Q: The target is an L,D-TPase catalytic domain-containing protein from Pseudomonadota.

Target sequence: MIAATDKREGDGRSPAGRWPIRYVFYRPDRVAPPQTALKLVPLSPDDGWSDDPAAPDYNTHVKLPYVPSHEKLWRDDHVYDVIVVLGHNDDPPVPGMGSAIFFHLARPDYSGTEGCVAVAISDMLEFLREAQPGDEVEIR

Starting binder: MSFEEMMRILEREKRRIVREREREGYRVISIRMGVDKDGNLRLQMTFLSRTRSRRVMHFFHVMVDKDGNVEIQEFIFRSKRRRRQ

This is the structural model for those sequences.
Amino acid sequence: MIAATDKREGDGRSPAGRWPIRYVFYRPDRVAPPQTALKLVPLSPDDGWSDDPAAPDYNTHVKLPYVPSHEKLWRDDHVYDVIVVLGHNDDPPVPGMGSAIFFHLARPDYSGTEGCVAVAISDMLEFLREAQPGDEVEIR
Amino acid sequence: MSFEEMMRILEREKRRIVREREREGYRVISIRMGVDKDGNLRLQMTFLSRTRSRRVMHFFHVMVDKDGNVEIQEFIFRSKRRRRQ
């Protein structure tokens, strides 16, 4: 956990604070569209997320191929079968202050969850049923 | 330290968190436990506070490392939506 003003790209830490809920990605080949009032975006293999502080579209959804540094959202594991995008450093993005702060699914061993918030799918689906556009989440 | 010592620390933290959350009117809806590739213990718990006006979900992620350090991350969702009349 780190204060939002101290968060830096690549530090592996979750930014403390209150963040708007933006929208939701899901794997349409793996999960039924979640029941939710939030905007749903089905993932495809060409979906990425820019994490290159030098890119003009840093910390946004991008389509592949994409030359600057990025994260691929279509993964072989299941952690991105559902992704909730949080409004950290996105209005506007400040280069280097962090990107890709997601609320997503946990690995079975919970490894690699630093910098993001992860839960089991049943807990995620419960959250999605309750969340509304304009809602926020607090990271402590 | 030993796995048994790490587990004692994790269990103590789990009991403390559950007791405090139940005292505040939350109900535990999930508890999950794992060991990561570095040998750290991880515990994820989700609590639900059910009220007539608003729902609150409170997520905890607890890590205990091989040195006995404890890290706790909390993620809190408070629904702005009122329950139906």

A: All structures and binding outcomes here are computed, and none has been checked by experiment.

Q: The first trial is I29F, in the binder's first strand, where isoleucine just grazes target D123. Would it hurt binding?

A: No, it is predicted to help, actually. F29 lies against target D123 and E126, probably because the larger ring reaches a helix that isoleucine could hardly touch. This variant becomes the current lead.

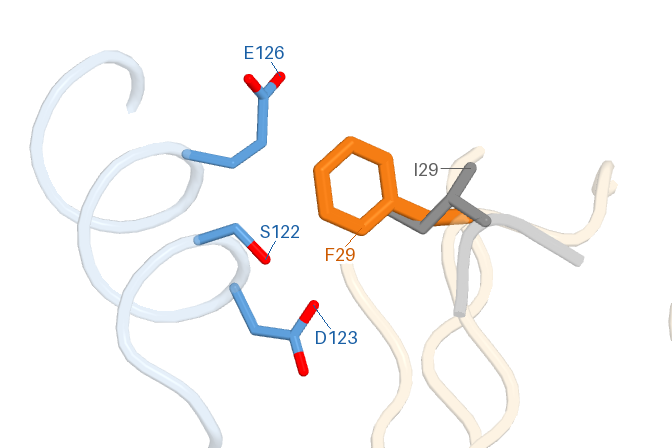
I29F beside target S122, D123 and E126, with the old side chain gray, the new one orange and target residues blue. The close-ups each come from a single predicted structure, whose polar contacts are dashed; the description keeps to bonds found in a majority of the models.

Q: Binder M33, on the same strand, brushes target Y110. Verdict on M33L?

A: Neutral, by prediction. Leucine makes no lasting target contact, and methionine apparently offered little to lose. M33 stays.

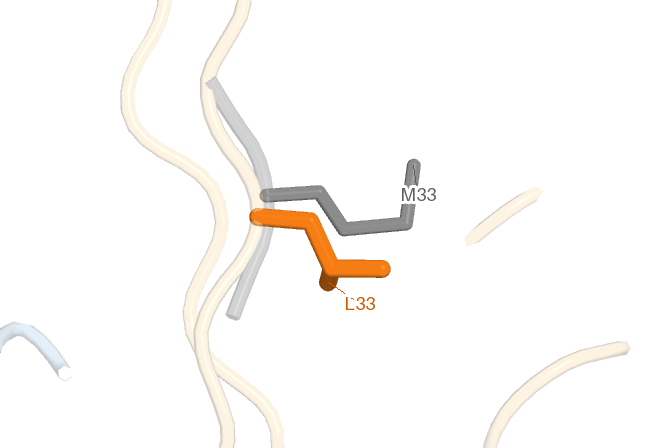
M33L, with no target residue near enough to show.

Q: Take F59Y, I76V and R78H together. In strand three, F59 rests on target F103 and V119. In strand four, I76 pairs backbones with target E138 and touches R140, while R78 forms a salt bridge with E138 near the like-charged R18 and R140. Is this variant expected to bind less well than the current lead?

A: Yes, weaker binding is predicted, so all three are dropped. V76 keeps its contacts, but Y59 loses F103 and H78 loses the salt bridge. A hydroxyl may suit that hydrophobic patch poorly, though no mutation is isolated.

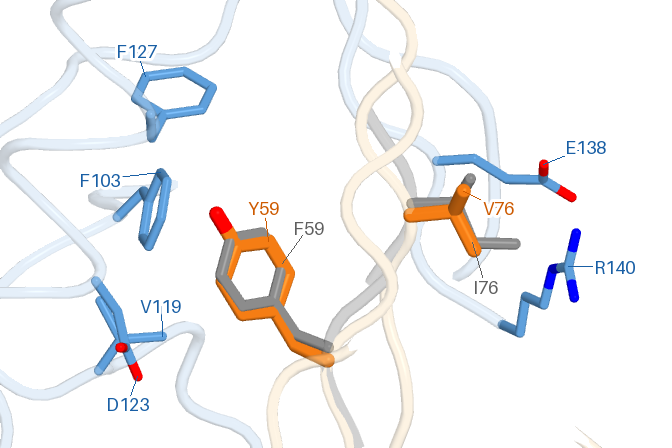
I76V and F59Y with target F103, V119, E138 and R140.

Q: Binder R55, in strand three, leans on target E130 and forms a salt bridge with it. Would R55Y be preferred over the current lead?

A: Yes, it is predicted to bind better, and it is kept. Y55 still covers E130 and hydrogen-bonds to target E126, while binder R50 takes over the salt bridge. The ring plausibly fits the helix surface well without costing the charge pairing.

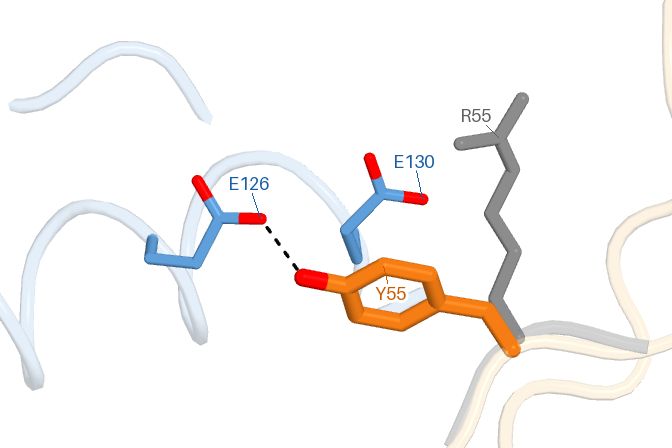
R55Y with target E126 and E130.

Q: Binder M57, in strand three, sits against target E126 and F127. In the loop after strand four, S79 skims target E130 and D135, and K80 skims G134 and D135. What happens with M57E, S79G and K80E?

A: Predicted binding gets much weaker, and none is kept. E57 retains only F127, G79 hardly reaches D135, and E80 has no stable contact. Adding negative charge beside an acidic surface is a likely cause, but the blame cannot be divided.

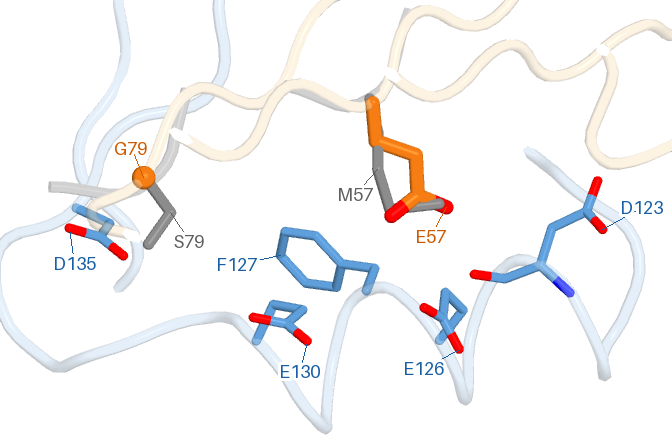
M57E and S79G with target D123, E126, F127, E130 and D135.

Q: Would G34A, R42N and F75M together hurt binding? G34, in strand one, has no regular contact. R42, in strand two, lies on target Y110. F75, in strand four, meets target F103, C116, V117, V137 and I139.

A: No, they are predicted to help, and all three join the current lead. A34 touches target D109, N42 touches Y110 and S111, and M75 keeps its patch except for I139. Binder R32 and H61 gain hydrogen bonds to Y110, and F59 reaches V117. The sheet may settle more snugly, though no single mutation can take the credit.

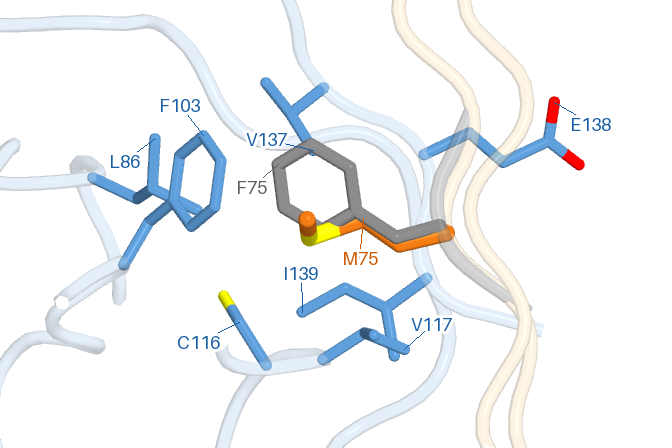
F75M with target F103, C116, V117, V137 and I139.

Q: Binder Q73, in strand four, hydrogen-bonds to the backbone of target G115 and rests on V117. Verdict on Q73D?

A: Neutral in the prediction, so Q73 remains. The shorter aspartate only grazes those residues and target M1, suggesting that the hydrogen bond is dispensable.

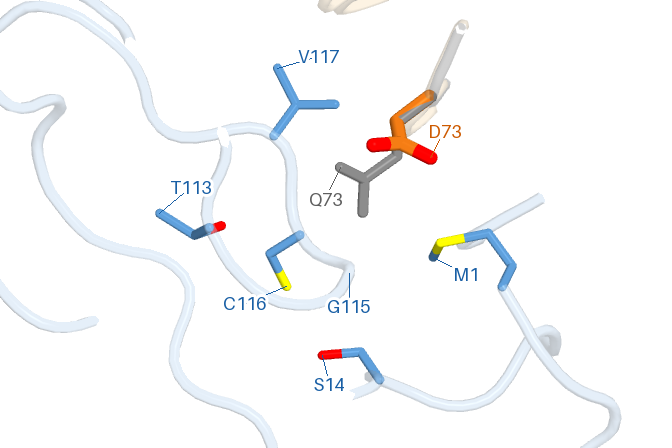
Q73D with target M1, G115 and V117.

Q: Binder S79 now only brushes target D135. Is S79T expected to bind less well than the current lead?

A: No, comparable binding is predicted. Threonine skims target E130 and D135, and binder R82 gains a salt bridge to E130, perhaps too exposed to matter. Serine stays.

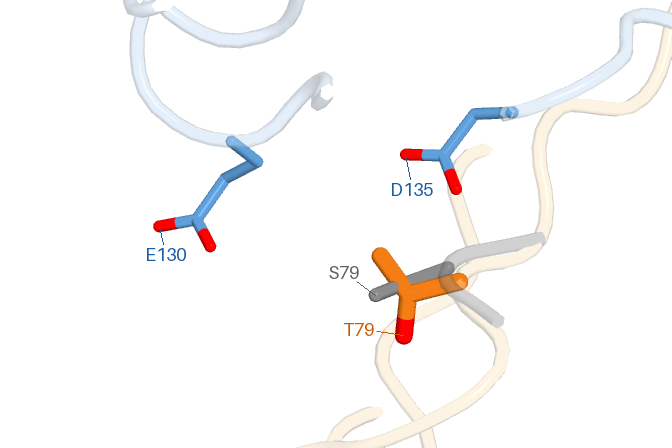
S79T with target E130 and D135.

Q: Binder H58, in strand three, has no consistent target contact. Would H58W be preferred?

A: No, neither is predicted to bind better, so H58 stays. Even tryptophan scarcely reaches target R140, so this side chain probably points away from the main interface.

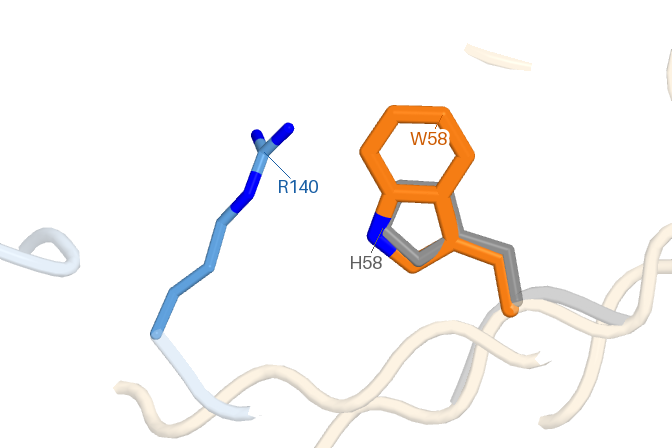
H58W with target R140.

Q: Binder K80 lightly touches target G134, D135 and E136. What happens with K80R?

A: Nothing really; predicted binding is roughly unchanged, and lysine stays. Arginine hydrogen-bonds to the G134 backbone and, through its own backbone, to D135. Such bonds in an exposed loop may merely replace bonds to water.

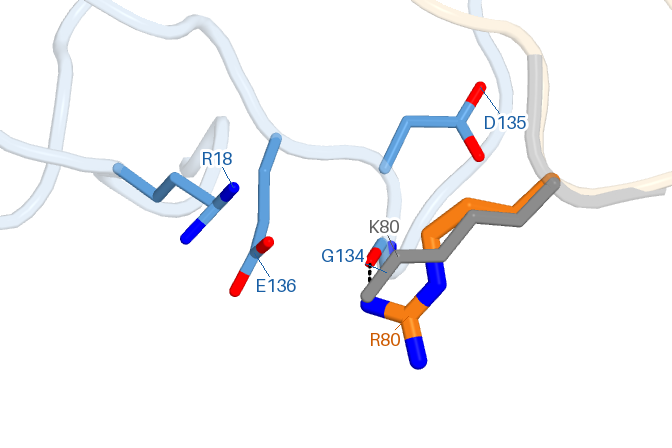
K80R with target G134, D135 and E136.

Q: Binder V56, in strand three, makes no lasting target contact. Would V56T hurt?

A: No, likely no real effect on predicted binding. Threonine is similar in shape and also stays clear of the target. V56 is retained.

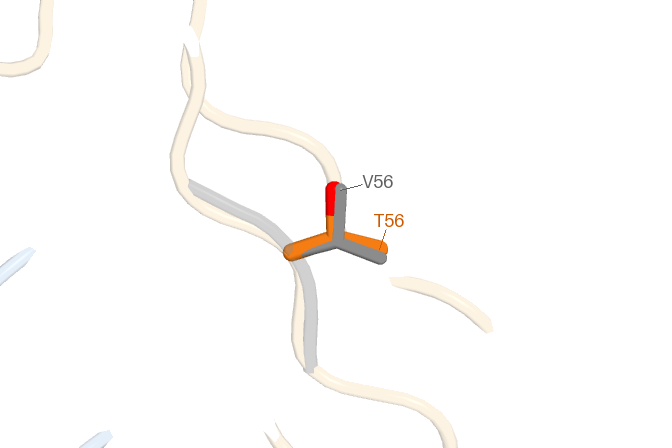
V56T, with no target residue within drawing range.

Q: Binder F60, further along that strand, grazes target V117. Verdict on F60Y?

A: Predicted to be neutral, and not adopted. Tyrosine makes the same faint contact, so its hydroxyl seems to add nothing. Binder R50 loses its salt bridge to target E130 without evident cost.

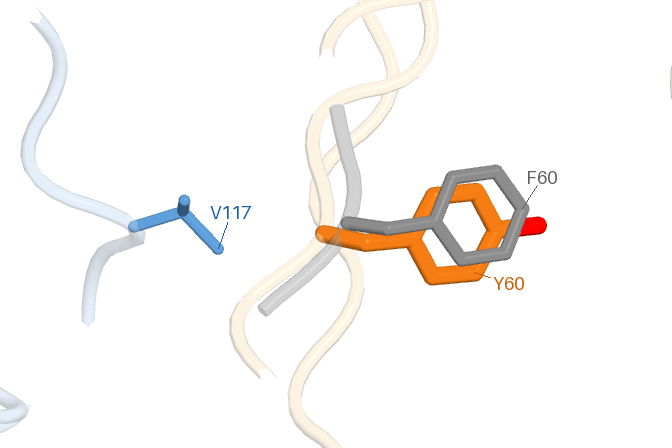
F60Y with target V117.

Q: Back at binder K80, with its light touch on target G134 through E136, is K80H predicted to bind less well?

A: No, comparable binding is expected, and K80 remains. Histidine holds no steady contact, so neither lysine's reach nor its positive charge seems necessary.

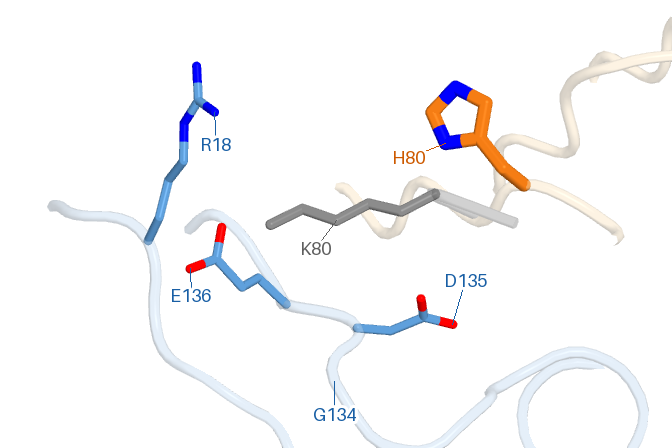
K80H with target G134, D135 and E136.

Q: Binder A34 touches target D109, F60 grazes V117, and E74, in strand four, pairs backbones with R140. Would a variant with A34I, F60Y and E74P be preferred?

A: No, the current lead is predicted to bind far better and stands. I34 shifts to target Y110 and Y60 loses contact. Binder H61 loses its bond to Y110, N42 leaves S111, and Q44 leaves V119. P74 keeps a backbone bond to R140, but proline may strain the strand, or isoleucine may crowd the target's loop. F60Y was harmless alone, which points to the other two without separating them.

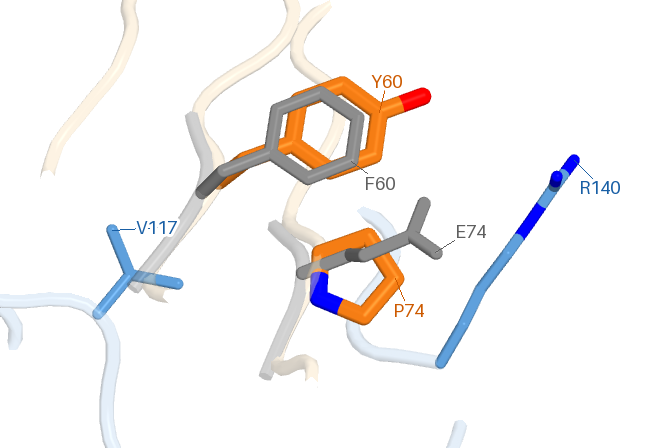
E74P and F60Y with target V117 and R140.

Q: What happens if H58W, F60Y and S79T are combined? Binder H58 has no firm contact, F60 skims target V117, and S79 skims D135.

A: Predicted binding is roughly unchanged, so none is carried forward. T79 hydrogen-bonds to D135, while W58 and Y60 only brush target R140 and V117. These peripheral changes seem to offer no more together than apart.

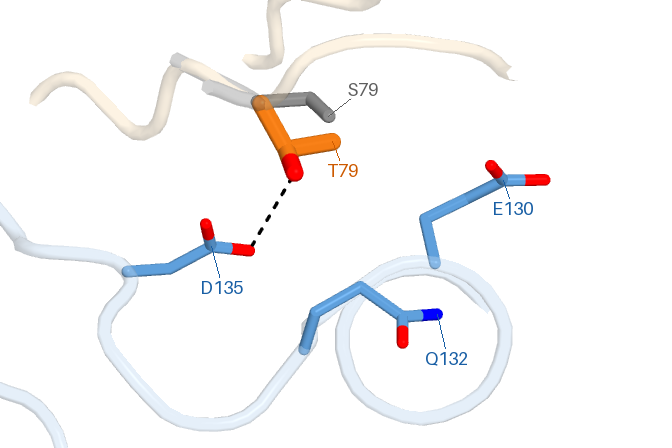
S79T with target E130, Q132 and D135.

Q: Would E74Q hurt, given binder E74's backbone pairing with target R140?

A: No, the prediction shows no real effect, and E74 stays. Glutamine preserves the pairing, which suggests the backbone matters more here than the charge.

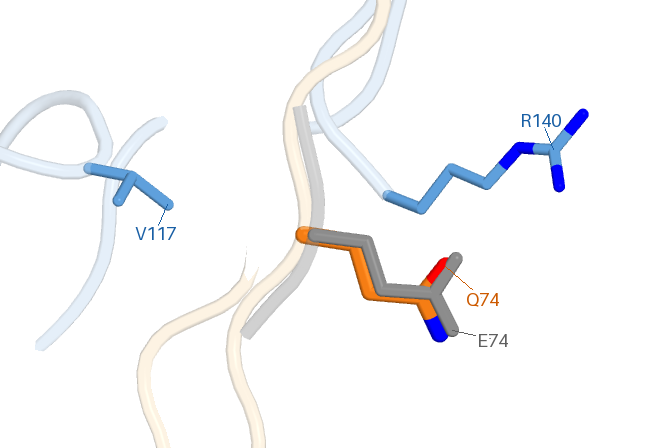
E74Q with target V117 and R140.

Q: Binder F77, in strand four, nestles among target I21, F127, E130, A131 and D135. Verdict on F77A?

A: Neutral, as predicted binding goes, so F77 remains. Alanine keeps only F127, but binder Y55 gives up its bond to E126, packs against A131 and D135, and hydrogen-bonds to D135. It may compensate for the missing ring.

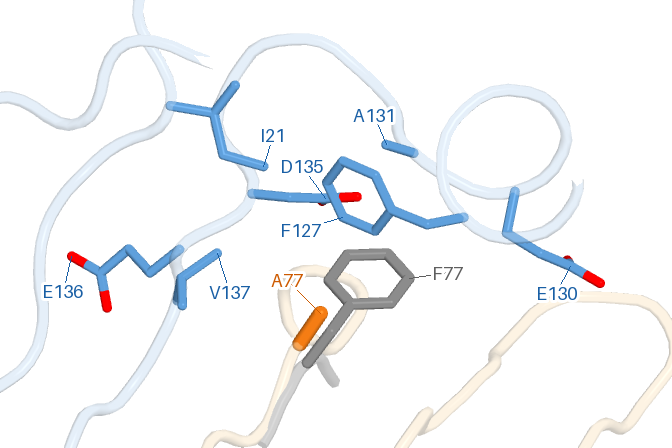
F77A with target I21, F127, E130, A131 and D135.

Q: Which design is best overall?

A: The one carrying I29F, G34A, R42N, R55Y and F75M. It is predicted to bind far better than the start, with a confidently modelled interface.

Final binder: MSFEEMMRILEREKRRIVREREREGYRVFSIRMAVDKDGNLNLQMTFLSRTRSRYVMHFFHVMVDKDGNVEIQEMIFRSKRRRRQ

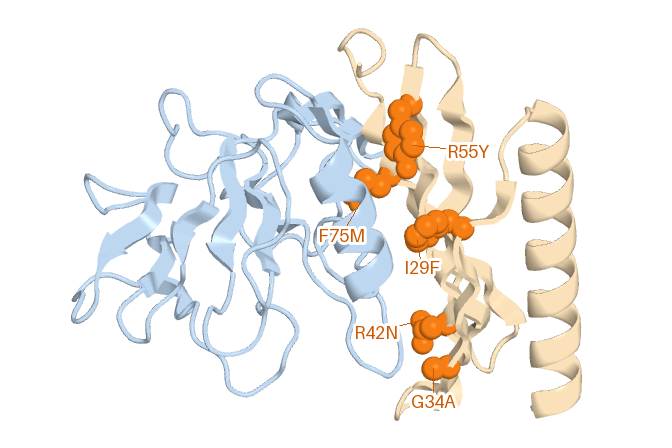
The final complex, with the target pale blue, the binder pale orange and the mutated side chains as orange spheres.

Q: What does this target want from a binder?

A: The predictions favor an edge strand whose backbone, at binder positions 74 and 76, pairs with target R140 and E138. Beside it, hydrophobic M57, F59 and M75 cover target F103, V117, V119, F127 and V137. Aromatics at binder positions 29 and 55 suit the helix bearing target D123, E126 and E130, with S30, R32 and T46 supplying polar partners for D123. Against the target loop around Y110, the favored set is a small A34, a neutral N42, and hydrogen bonds from R32 and H61.

Binder positions 33, 56, 58, 60, 73, 77, 79 and 80 each tolerate a substitution without predicted gain. The changes to be wary of are acids at 57 and 80, tyrosine at 59, loss of R78, a bulky residue at 34 and proline at 74, though each of these appears only within a group predicted to weaken binding.